The binder covers a lysine-rich face of its target, the thioredoxin domain-containing protein of Polypedilum vanderplanki: one edge strand, the loops beside it and the end of a neighboring helix. All structures here are modeled and all effects on binding are computed; none has been tested in the laboratory.

Target sequence: MSDEVFQIHNETEFNDQVLSTKDSVVIGFFAPNCDSCATVNSRTQQVIEDMNGKIHMVKVNIAELSDLSKKYGVTSTPLLAVARNGEVKKKKLSGMTEMDEIQKFIEDSIGKEDE

Starting binder sequence: PSAAKKREIVRRVRRHIEENDGWINLNKTKEIVKQGIEEAGEAEDMSEDEIDDFFDDVVAEATSD

Folding the sequences together gives this model.
């Protein structure tokens, strides 16, 4: 997608953009030479746009932040996680996933708010 | 820490996550692991790298299914 998706380069940015916000955030744990990561990133951005700003996305290069990624149990790419209120959901979505799987994953992680 | 102690620490981390509705709080998880290392009497015998490696192993196991 565009460079408007914030790429996390260090733990300070992770704290500021992911942990310190009360908004829900989708975290893409990606590698830079990963074609499936690019596909999942694009699909996730489209899902978020369809959700009318309910959630934001950031990207993490796991080669640059491997220690932090491991502390949340992230061991593979592409991988999506959801953060809320300074915490990260244990359940993650891994691999080459479709937009409807991504949307369901996000909705299940943050709960239904339009009910 | 021994394999038995690691297994106990993993159970505590899993319980925290379950009681926290499936959410991982990194600070609470660090506290659980640190207390487990102290109970084993190894807190002053482990380097920061050894503690980080142990932490990562515990989290990987606690979040795997």
């Amino acid at each position: 997608m565009s460079d408007e998706v914030f790429q996390i380069h260090n733990e300070t940015e992770f704290n500021d953009q992911v942990l310190s916000t009360k908004d829900s955030v989708v975290i893409g744990f990606f590698a830079p030479n990963c074609d499936s990561c690019a596909t999942v990133n694009s699909r996730t951005q489209q899902v978020i746009e369809d959700m009318n700003g309910k959630i934001h996305m950031v990207k993490v290069n796991i080669a640059e932040l491997s220690d932090l990624s491991k502390k949340y149990g992230v061991t593979s790419t592409p991988l999506l996680a959801v953060a809320r209120n300074g915490e990260v959901k244990k359940k993650k979505l891994s691999g080459m996933t479709e937009m409807d799987e991504i949307q369901k994953f996000i909705e299940d992680s943050i709960g239904k708010e339009d009910e | 820490p021994s394999a038995a102690k690691k297994r106990e620490i993993v159970r505590r981390v899993r319980r925290h996550i379950e009681e926290n509705d499936g959410w991982i709080n990194l600070n609470k998880t660090k506290e659980i692991v640190k207390q487990g290392i102290e109970e084993a009497g190894e807190a002053e015998d482990m380097s920061e790298d050894e503690i980080d490696d142990f932490f990562d192993d515990v989290v990987a196991e606690a979040t795997s299914d």

The starting design is a small protein of three helices. In the loop after helix 1, the binder's Trp23 lies across target residues Val82 to Arg84 and Glu87 to Lys89, while binder Asn20 and Asn25 hydrogen-bond to target Glu87. From helix 3, binder Asp52 and Asp56 form salt bridges with target Lys71, and Val59 rests against target Tyr72. Each mutant below is compared with the working design, the best found so far.

The mutant Val59Met + Thr63Ser is predicted to boost binding, and both mutations enter the working design. On helix 3, Val59 touches target Tyr72, whereas Met59 lies against target Lys71, perhaps because methionine is longer. Ser63 keeps only a glancing contact with target Gly73 and Lys90, where Thr63 sat against Lys90. Binder Trp23 also gains target Ser109. The two mutations are not separated, so neither earns the credit alone.

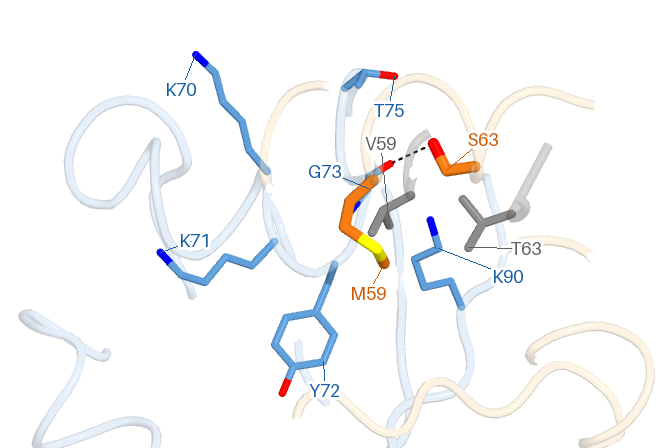
Val59Met + Thr63Ser near target Lys71, Tyr72 and Lys90, with the old side chains gray, the new ones orange and the target's residues blue. These views use one predicted model apiece and draw its polar contacts as dashes; some don't hold up in repeat predictions, and the text doesn't count them.

With Met59Phe + Ser63Tyr, predicted binding is essentially unchanged, and the working design stays as it is. Phe59 touches target Lys71 and Tyr72. Tyr63 spreads over target Tyr72, Val88, Lys89, Lys90 and Lys92, and its side chain hydrogen-bonds to the backbone of Lys89. The binder shifts, however, and Ile24 loses target Tyr72 and Lys90, which may offset the new contacts.

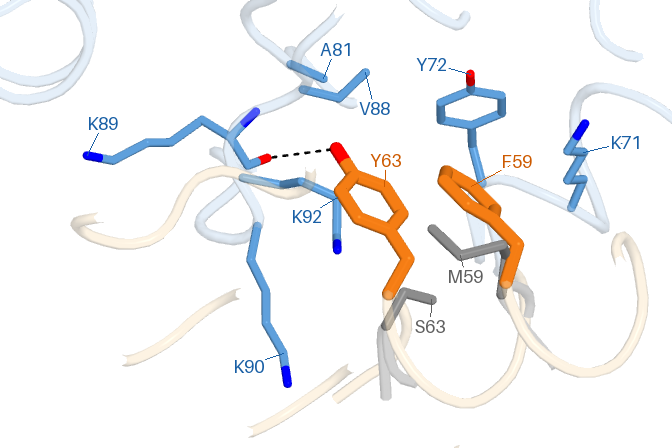
Met59Phe + Ser63Tyr beside target Lys71, Tyr72, Lys89, Lys90 and Lys92, with the old binder laid onto the new pose.

The mutant Asp21Ser + Asn25Met + Leu26Gly is expected to hurt binding severely, and is dropped. In the working design, Asp21 forms a salt bridge with target Lys89, Asn25 hydrogen-bonds to target Glu87, and Leu26 lies against target Lys71 and Tyr72. The model cannot place this mutant reliably, so its new contacts are unknown. The mutations remove a charge, a polar group and a greasy side chain, which may together explain the loss.

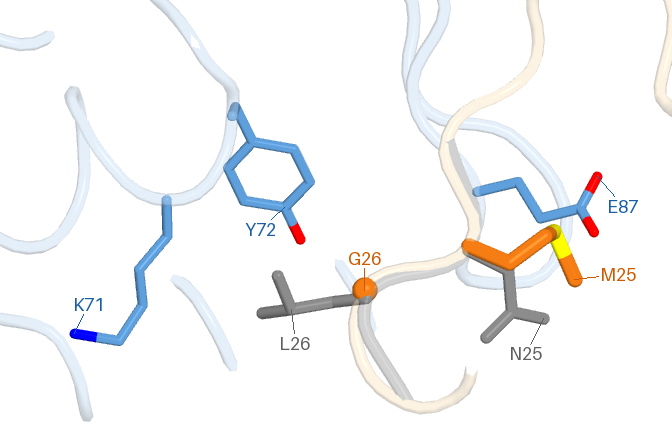
Asn25Met + Leu26Gly near target Lys71, Tyr72 and Glu87, with the mutant laid onto the earlier pose.

Asn20Leu + Asp21Ser + Leu26Tyr is predicted to diminish binding greatly, so the working design stands. Asn20, on helix 1, hydrogen-bonds to target Glu87, and leucine cannot replace that bond. Asp21 again loses its charge near target Lys89. Once more the mutant has no trustworthy placement, and the effect of Tyr26 cannot be singled out.

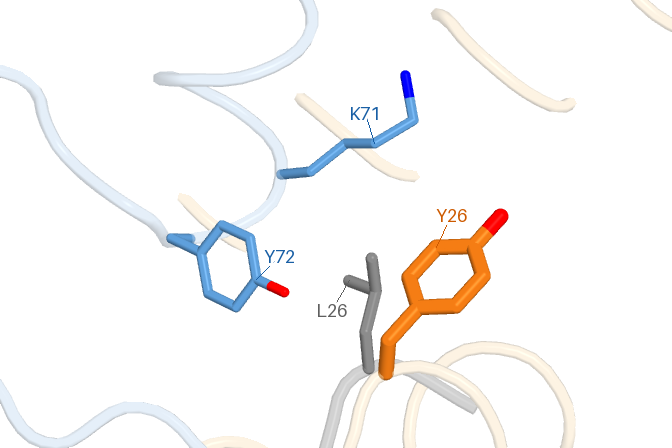
Leu26Tyr near target Lys71 and Tyr72, with the mutant laid onto the earlier pose.

For Asn25Tyr + Met59Asp, predicted binding is much weaker, and neither mutation is kept. Asn25 supplies a hydrogen bond to target Glu87; Met59 supplies greasy contact with target Lys71. Aspartate could in principle attract that lysine, but the modeled position is too uncertain to show whether it does.

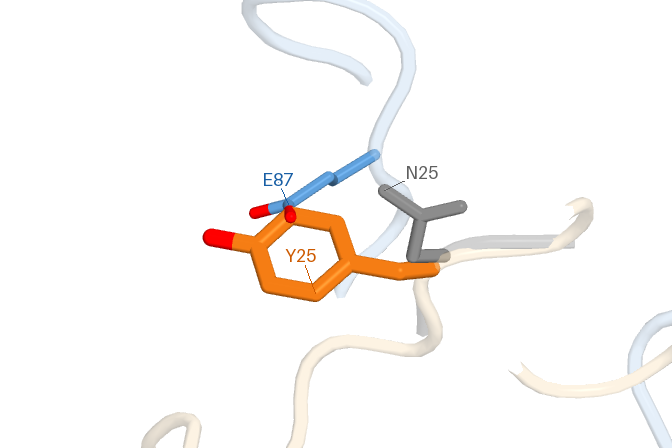
Asn25Tyr near target Glu87, with the mutant laid onto the earlier pose.

The mutant Leu26Arg + Asp56Asn + Met59Gln is also expected to hurt binding badly, and is set aside. All three positions contact target Lys71 in the working design, Asp56 through a salt bridge. Arg26 would bring positive charge toward a lysine, a plausible source of repulsion, though with no dependable pose the three mutations cannot be told apart.

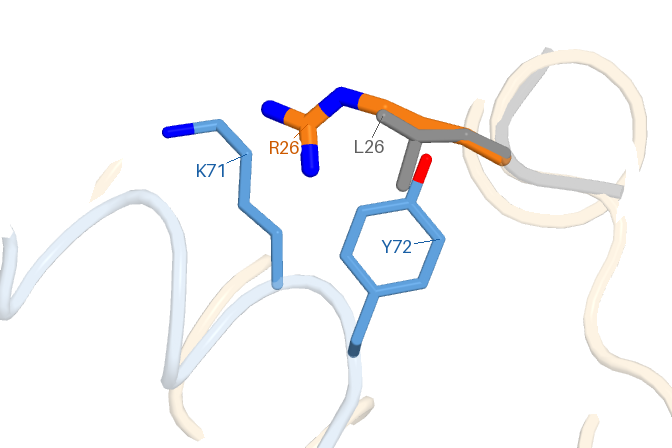
Leu26Arg near target Lys71 and Tyr72, with the mutant laid onto the earlier pose.

Lys30Leu + Phe55Tyr leaves predicted binding about where it was, and is not carried forward. Position 30, on helix 2, has no steady contact with the target before or after. Tyr55, on helix 3, covers target Lys71 much as Phe55 does, as might be expected of two similar aromatic rings.

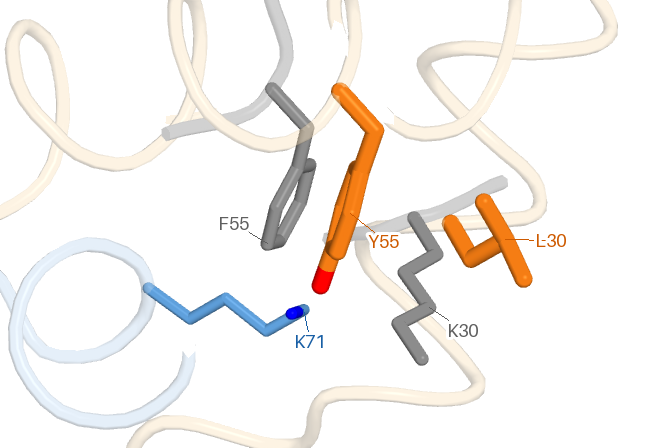
Lys30Leu + Phe55Tyr, with target Lys71.

With Leu26His + Ala43Gly + Asp56Asn, predicted binding is stronger, and all three mutations join the working design. His26 leaves target Lys71 and Tyr72 for target Leu19. Asn56 gives up the salt bridge with target Lys71 but also the like charge near target Asp67, a possible benefit. Position 43 has no steady target contact. Elsewhere, binder Ile17 and the backbone of Gly22 regain target Lys90. The contacts do not show which mutation matters most.

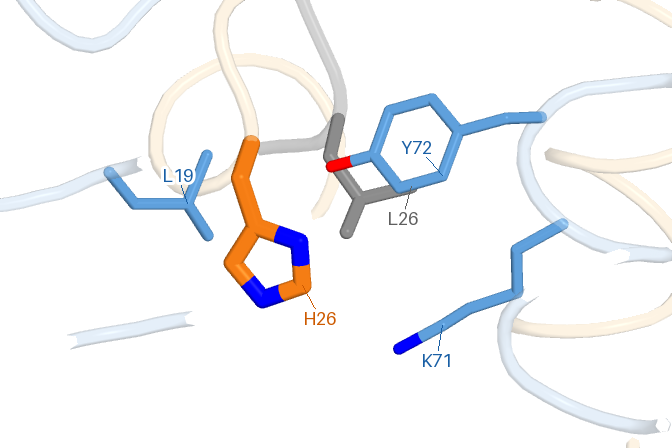
Leu26His near target Leu19, Lys71 and Tyr72.

The mutant Met59Leu + Ser63Glu is predicted to diminish binding sharply, and is rejected. In the working design Met59 now touches both target Lys71 and Tyr72. The side chain of Ser63 hydrogen-bonds to the backbone of Lys71, and its own backbone bonds to Lys92. Glutamate might be expected to suit so many lysines, yet no reliable pose emerges; its larger, charged side chain may not fit where serine does.

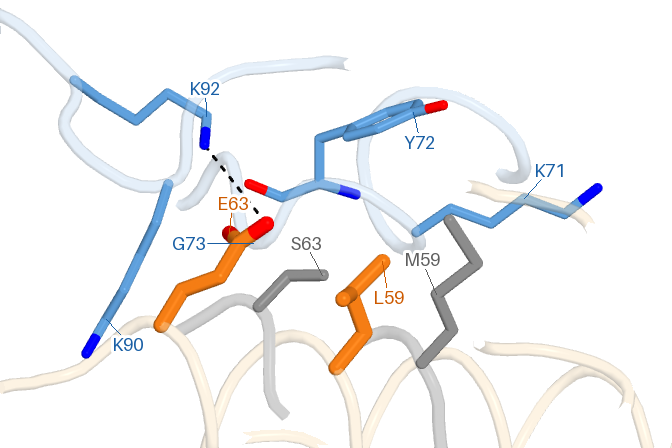
Met59Leu + Ser63Glu near target Lys71, Tyr72, Gly73, Lys90 and Lys92.

Met59Tyr + Ser64Asp is expected to hurt binding strongly, leaving the working design unchanged. Tyr59 still covers target Lys71 and Tyr72, and Asp64 stays only loosely near target Lys90. The losses lie next door: Ile24 and Ser63 come off target Tyr72, and the backbone of Ala62 loses its hydrogen bond to Lys90. Why these mutations disturb those neighbors is not clear from the contacts.

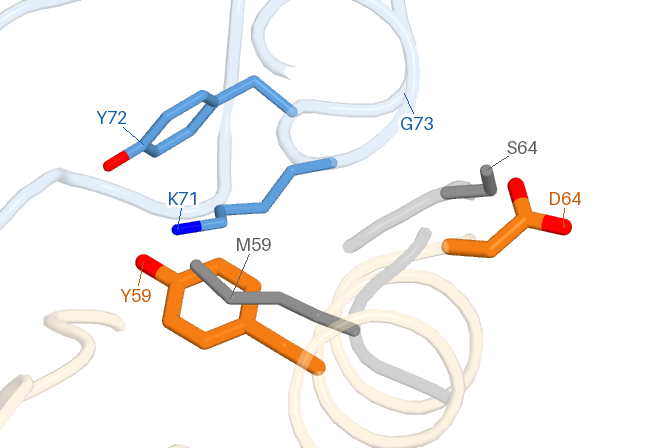
Met59Tyr + Ser64Asp near target Lys71, Tyr72 and Gly73.

For Gly22Asp + Ala62Trp, predicted binding is far weaker, and both are discarded. Asp22 keeps the backbone bond to target Lys90 and adds side-chain contact with it. Trp62 also covers Lys90, but the backbone bond from position 62 disappears, and Ile17 loses that lysine. Two bulkier side chains may crowd the same spot.

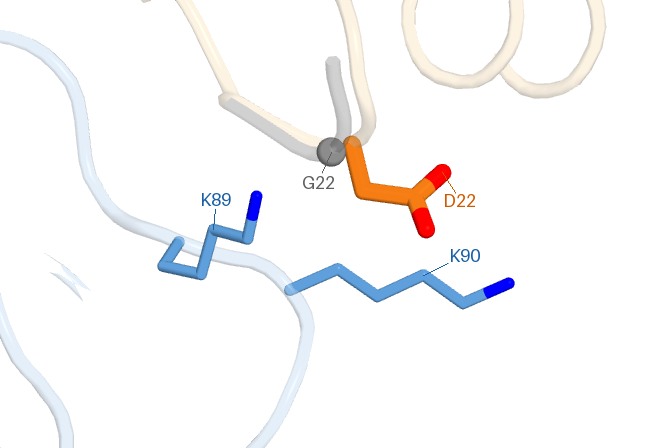
Gly22Asp near target Lys89 and Lys90.

The mutant Asp21Lys + Trp23Glu + Phe55Tyr is predicted to diminish binding greatly, and goes no further. Trp23 covers the widest stretch of target, from Val82 to Lys89 and on to Ser109, and glutamate cannot replace its broad aromatic surface. Lys21 would also place positive charge near target Lys89. The pose is not dependable, so these remain likely causes.

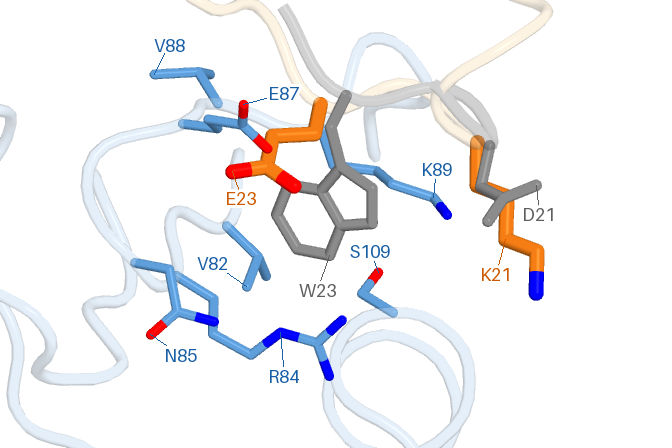
Asp21Lys + Trp23Glu near target Val82, Arg84, Glu87, Val88 and Lys89, with the mutant laid onto the earlier pose.

Thr29Leu + Ser64Val is expected to help, and both mutations are adopted. Ser64, just after helix 3, has only loose contact with target Gly73 and Lys90; Val64 settles against target Thr75, perhaps because it is greasier. Binder Asp65 gains a side-chain hydrogen bond to the backbone of Lys92. Position 29 has no steady target contact, so any share it has in the gain is unexplained.

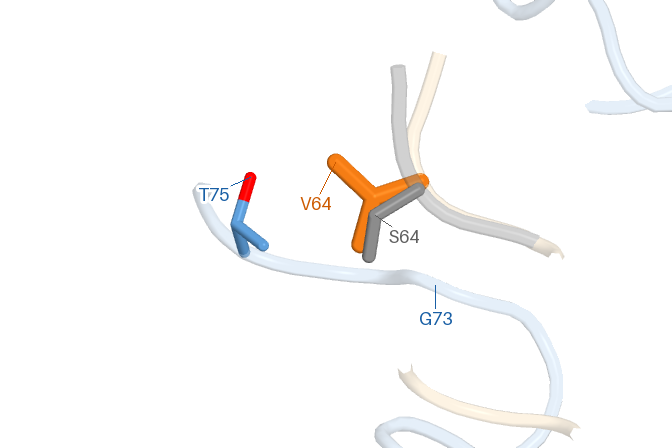
Ser64Val near target Gly73 and Thr75.

With His26Tyr + Ala60Thr + Ala62Tyr, predicted binding is much weaker, and the working design is retained. Tyr26 gains firmer contact with target Lys71 and Tyr72, and Tyr62 lies against Lys90. In exchange, position 62 loses its backbone bond to Lys90, Asn25 its bond to Glu87, and Ser63 its bond to the backbone of Lys71. The larger side chains may cost more in lost hydrogen bonds than they add in contact.

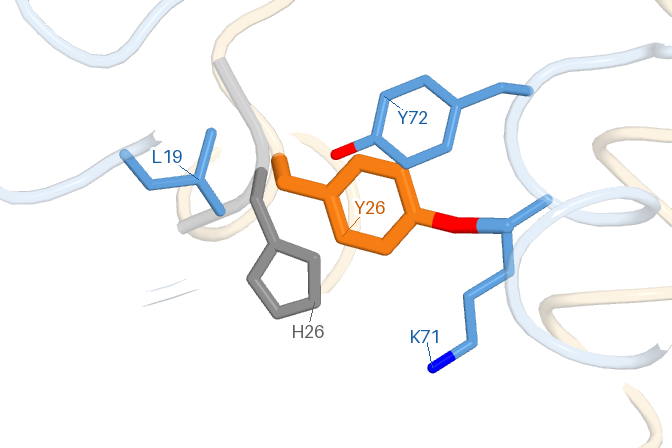
His26Tyr near target Leu19, Lys71 and Tyr72.

The mutant Arg14Trp + Asn25His + Ser63Glu is expected to hurt binding severely, and none of it is kept. Arg14 sits near target Lys90, a like-charge pairing that tryptophan would remove. Asn25 and Ser63, however, both hold hydrogen bonds to the target, and their replacement may outweigh any relief. No firm pose is available to check this.

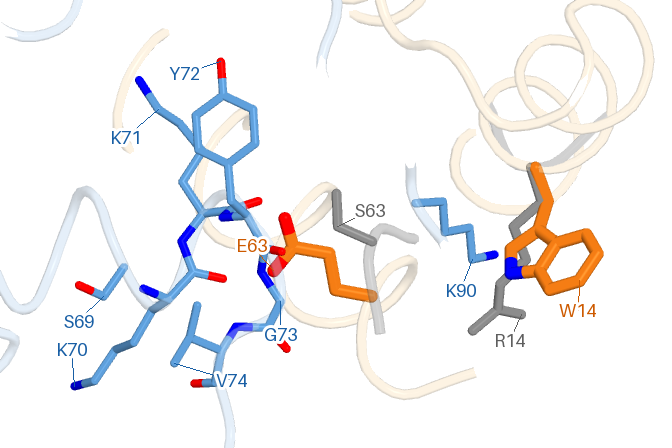
Arg14Trp + Ser63Glu near target Lys71, Tyr72, Gly73 and Lys90, with the mutant laid onto the earlier pose.

Ile17Val + Gly22Asn + Ala62Leu is predicted to diminish binding strongly, and is abandoned. Val17 still touches target Lys90, and Asn22 keeps its backbone bond there. Leu62, though, loses the backbone bond to Lys90, and Asn25 loses its bond to target Glu87. Added bulk at positions 22 and 62 may contribute, but the mutations are not separated.

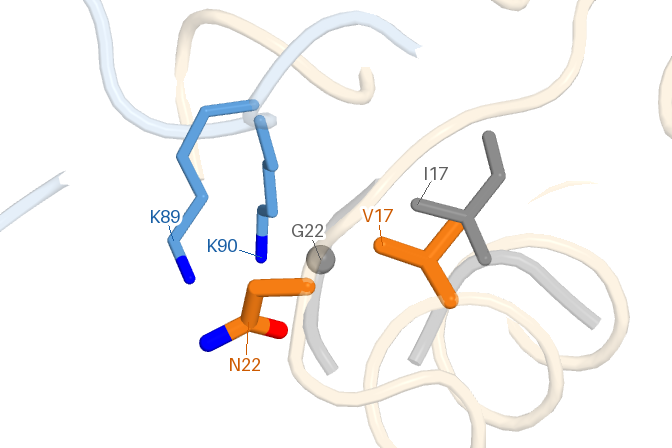
Ile17Val + Gly22Asn near target Lys89 and Lys90.

For Asp21Glu + Trp23Tyr, predicted binding is far weaker, and the working design holds. Both changes are conservative: Glu21 keeps the negative charge, and Tyr23 keeps an aromatic ring. Tyrosine is smaller than tryptophan, however, and may cover less of the strand. The model finds no reliable pose, so the role of Glu21 stays open.

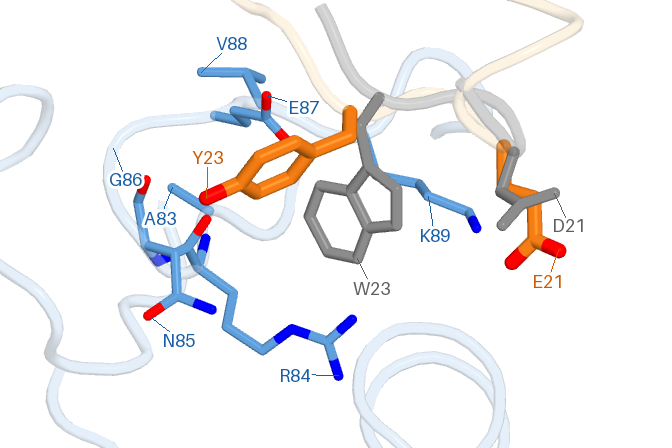
Asp21Glu + Trp23Tyr near target Ala83, Arg84, Glu87, Val88 and Lys89, with the mutant laid onto the earlier pose.

With Asn56Asp + Ser63Thr + Val64Ser, predicted binding is weaker, and the mutations are not taken up. Asp56 recovers the salt bridge with target Lys71, and the side chain of Thr63 hydrogen-bonds to the backbones of Lys71 and Gly73. Against this, Ser64 loses target Thr75, Met59 loses Tyr72, and the bonds from positions 63 and 65 to Lys92 vanish. The regained salt bridge apparently does not make up for these losses.

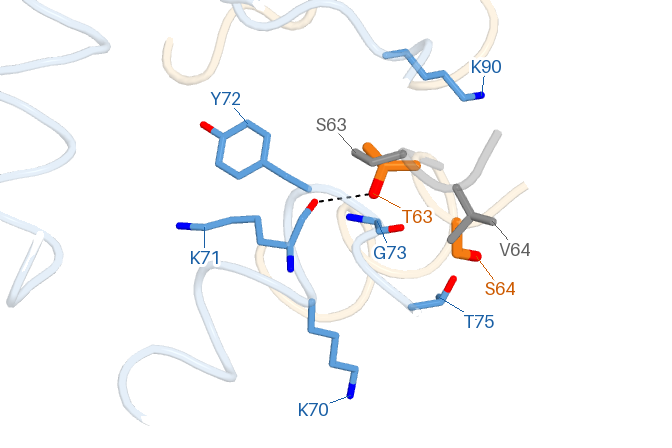
Asn56Asp + Ser63Thr + Val64Ser near target Lys71, Tyr72, Gly73, Thr75 and Lys90.

The best design is therefore the start with Leu26His, Thr29Leu, Ala43Gly, Asp56Asn, Val59Met, Thr63Ser and Ser64Val, and its predicted binding is far stronger than that of the start.

Final binder sequence: PSAAKKREIVRRVRRHIEENDGWINHNKLKEIVKQGIEEAGEGEDMSEDEIDDFFNDVMAEASVD

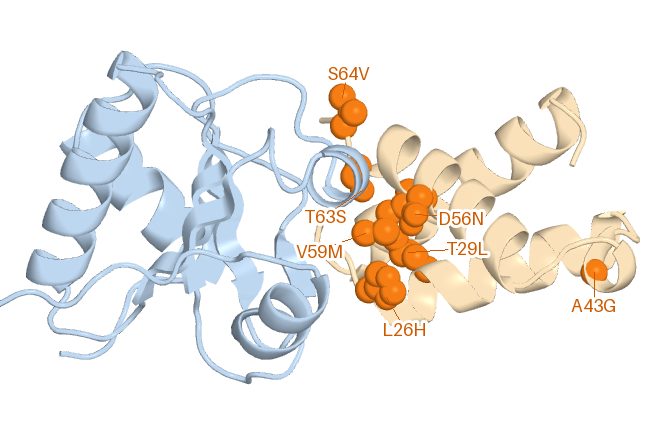
The whole final complex, with the target pale blue, the binder pale orange and the side chains that differ from the start as orange spheres.

The predictions favor a binder that lays a broad aromatic side chain along the target's edge strand and surrounds it with well-placed hydrogen bonds. Position 23 needs tryptophan: glutamate and even tyrosine go with large predicted losses. Asparagine at 20 and 25 suits target Glu87, and every replacement tried there fares far worse, though always alongside other mutations. The same caution applies to Asp21, where serine, lysine and glutamate all fail in company.

Near target Lys90, small residues look safest. Aspartate or asparagine at 22, and tryptophan, tyrosine or leucine at 62, all accompany large losses, and each change at 62 costs its backbone bond to Lys90. On helix 3, position 59 favors methionine against target Lys71 and Tyr72; phenylalanine is tolerated in one pairing. Serine suits 63, where glutamate twice accompanies a large loss, and greasy valine suits 64, where it meets Thr75.

The main thing to avoid is treating this lysine-rich face as a call for more negative charge. Added acids at 22, 59, 63 and 64 all appear in much weaker mutants, and restoring Asp56 does not rescue its own. Because most mutations are tried in groups, these preferences are guides to test one at a time.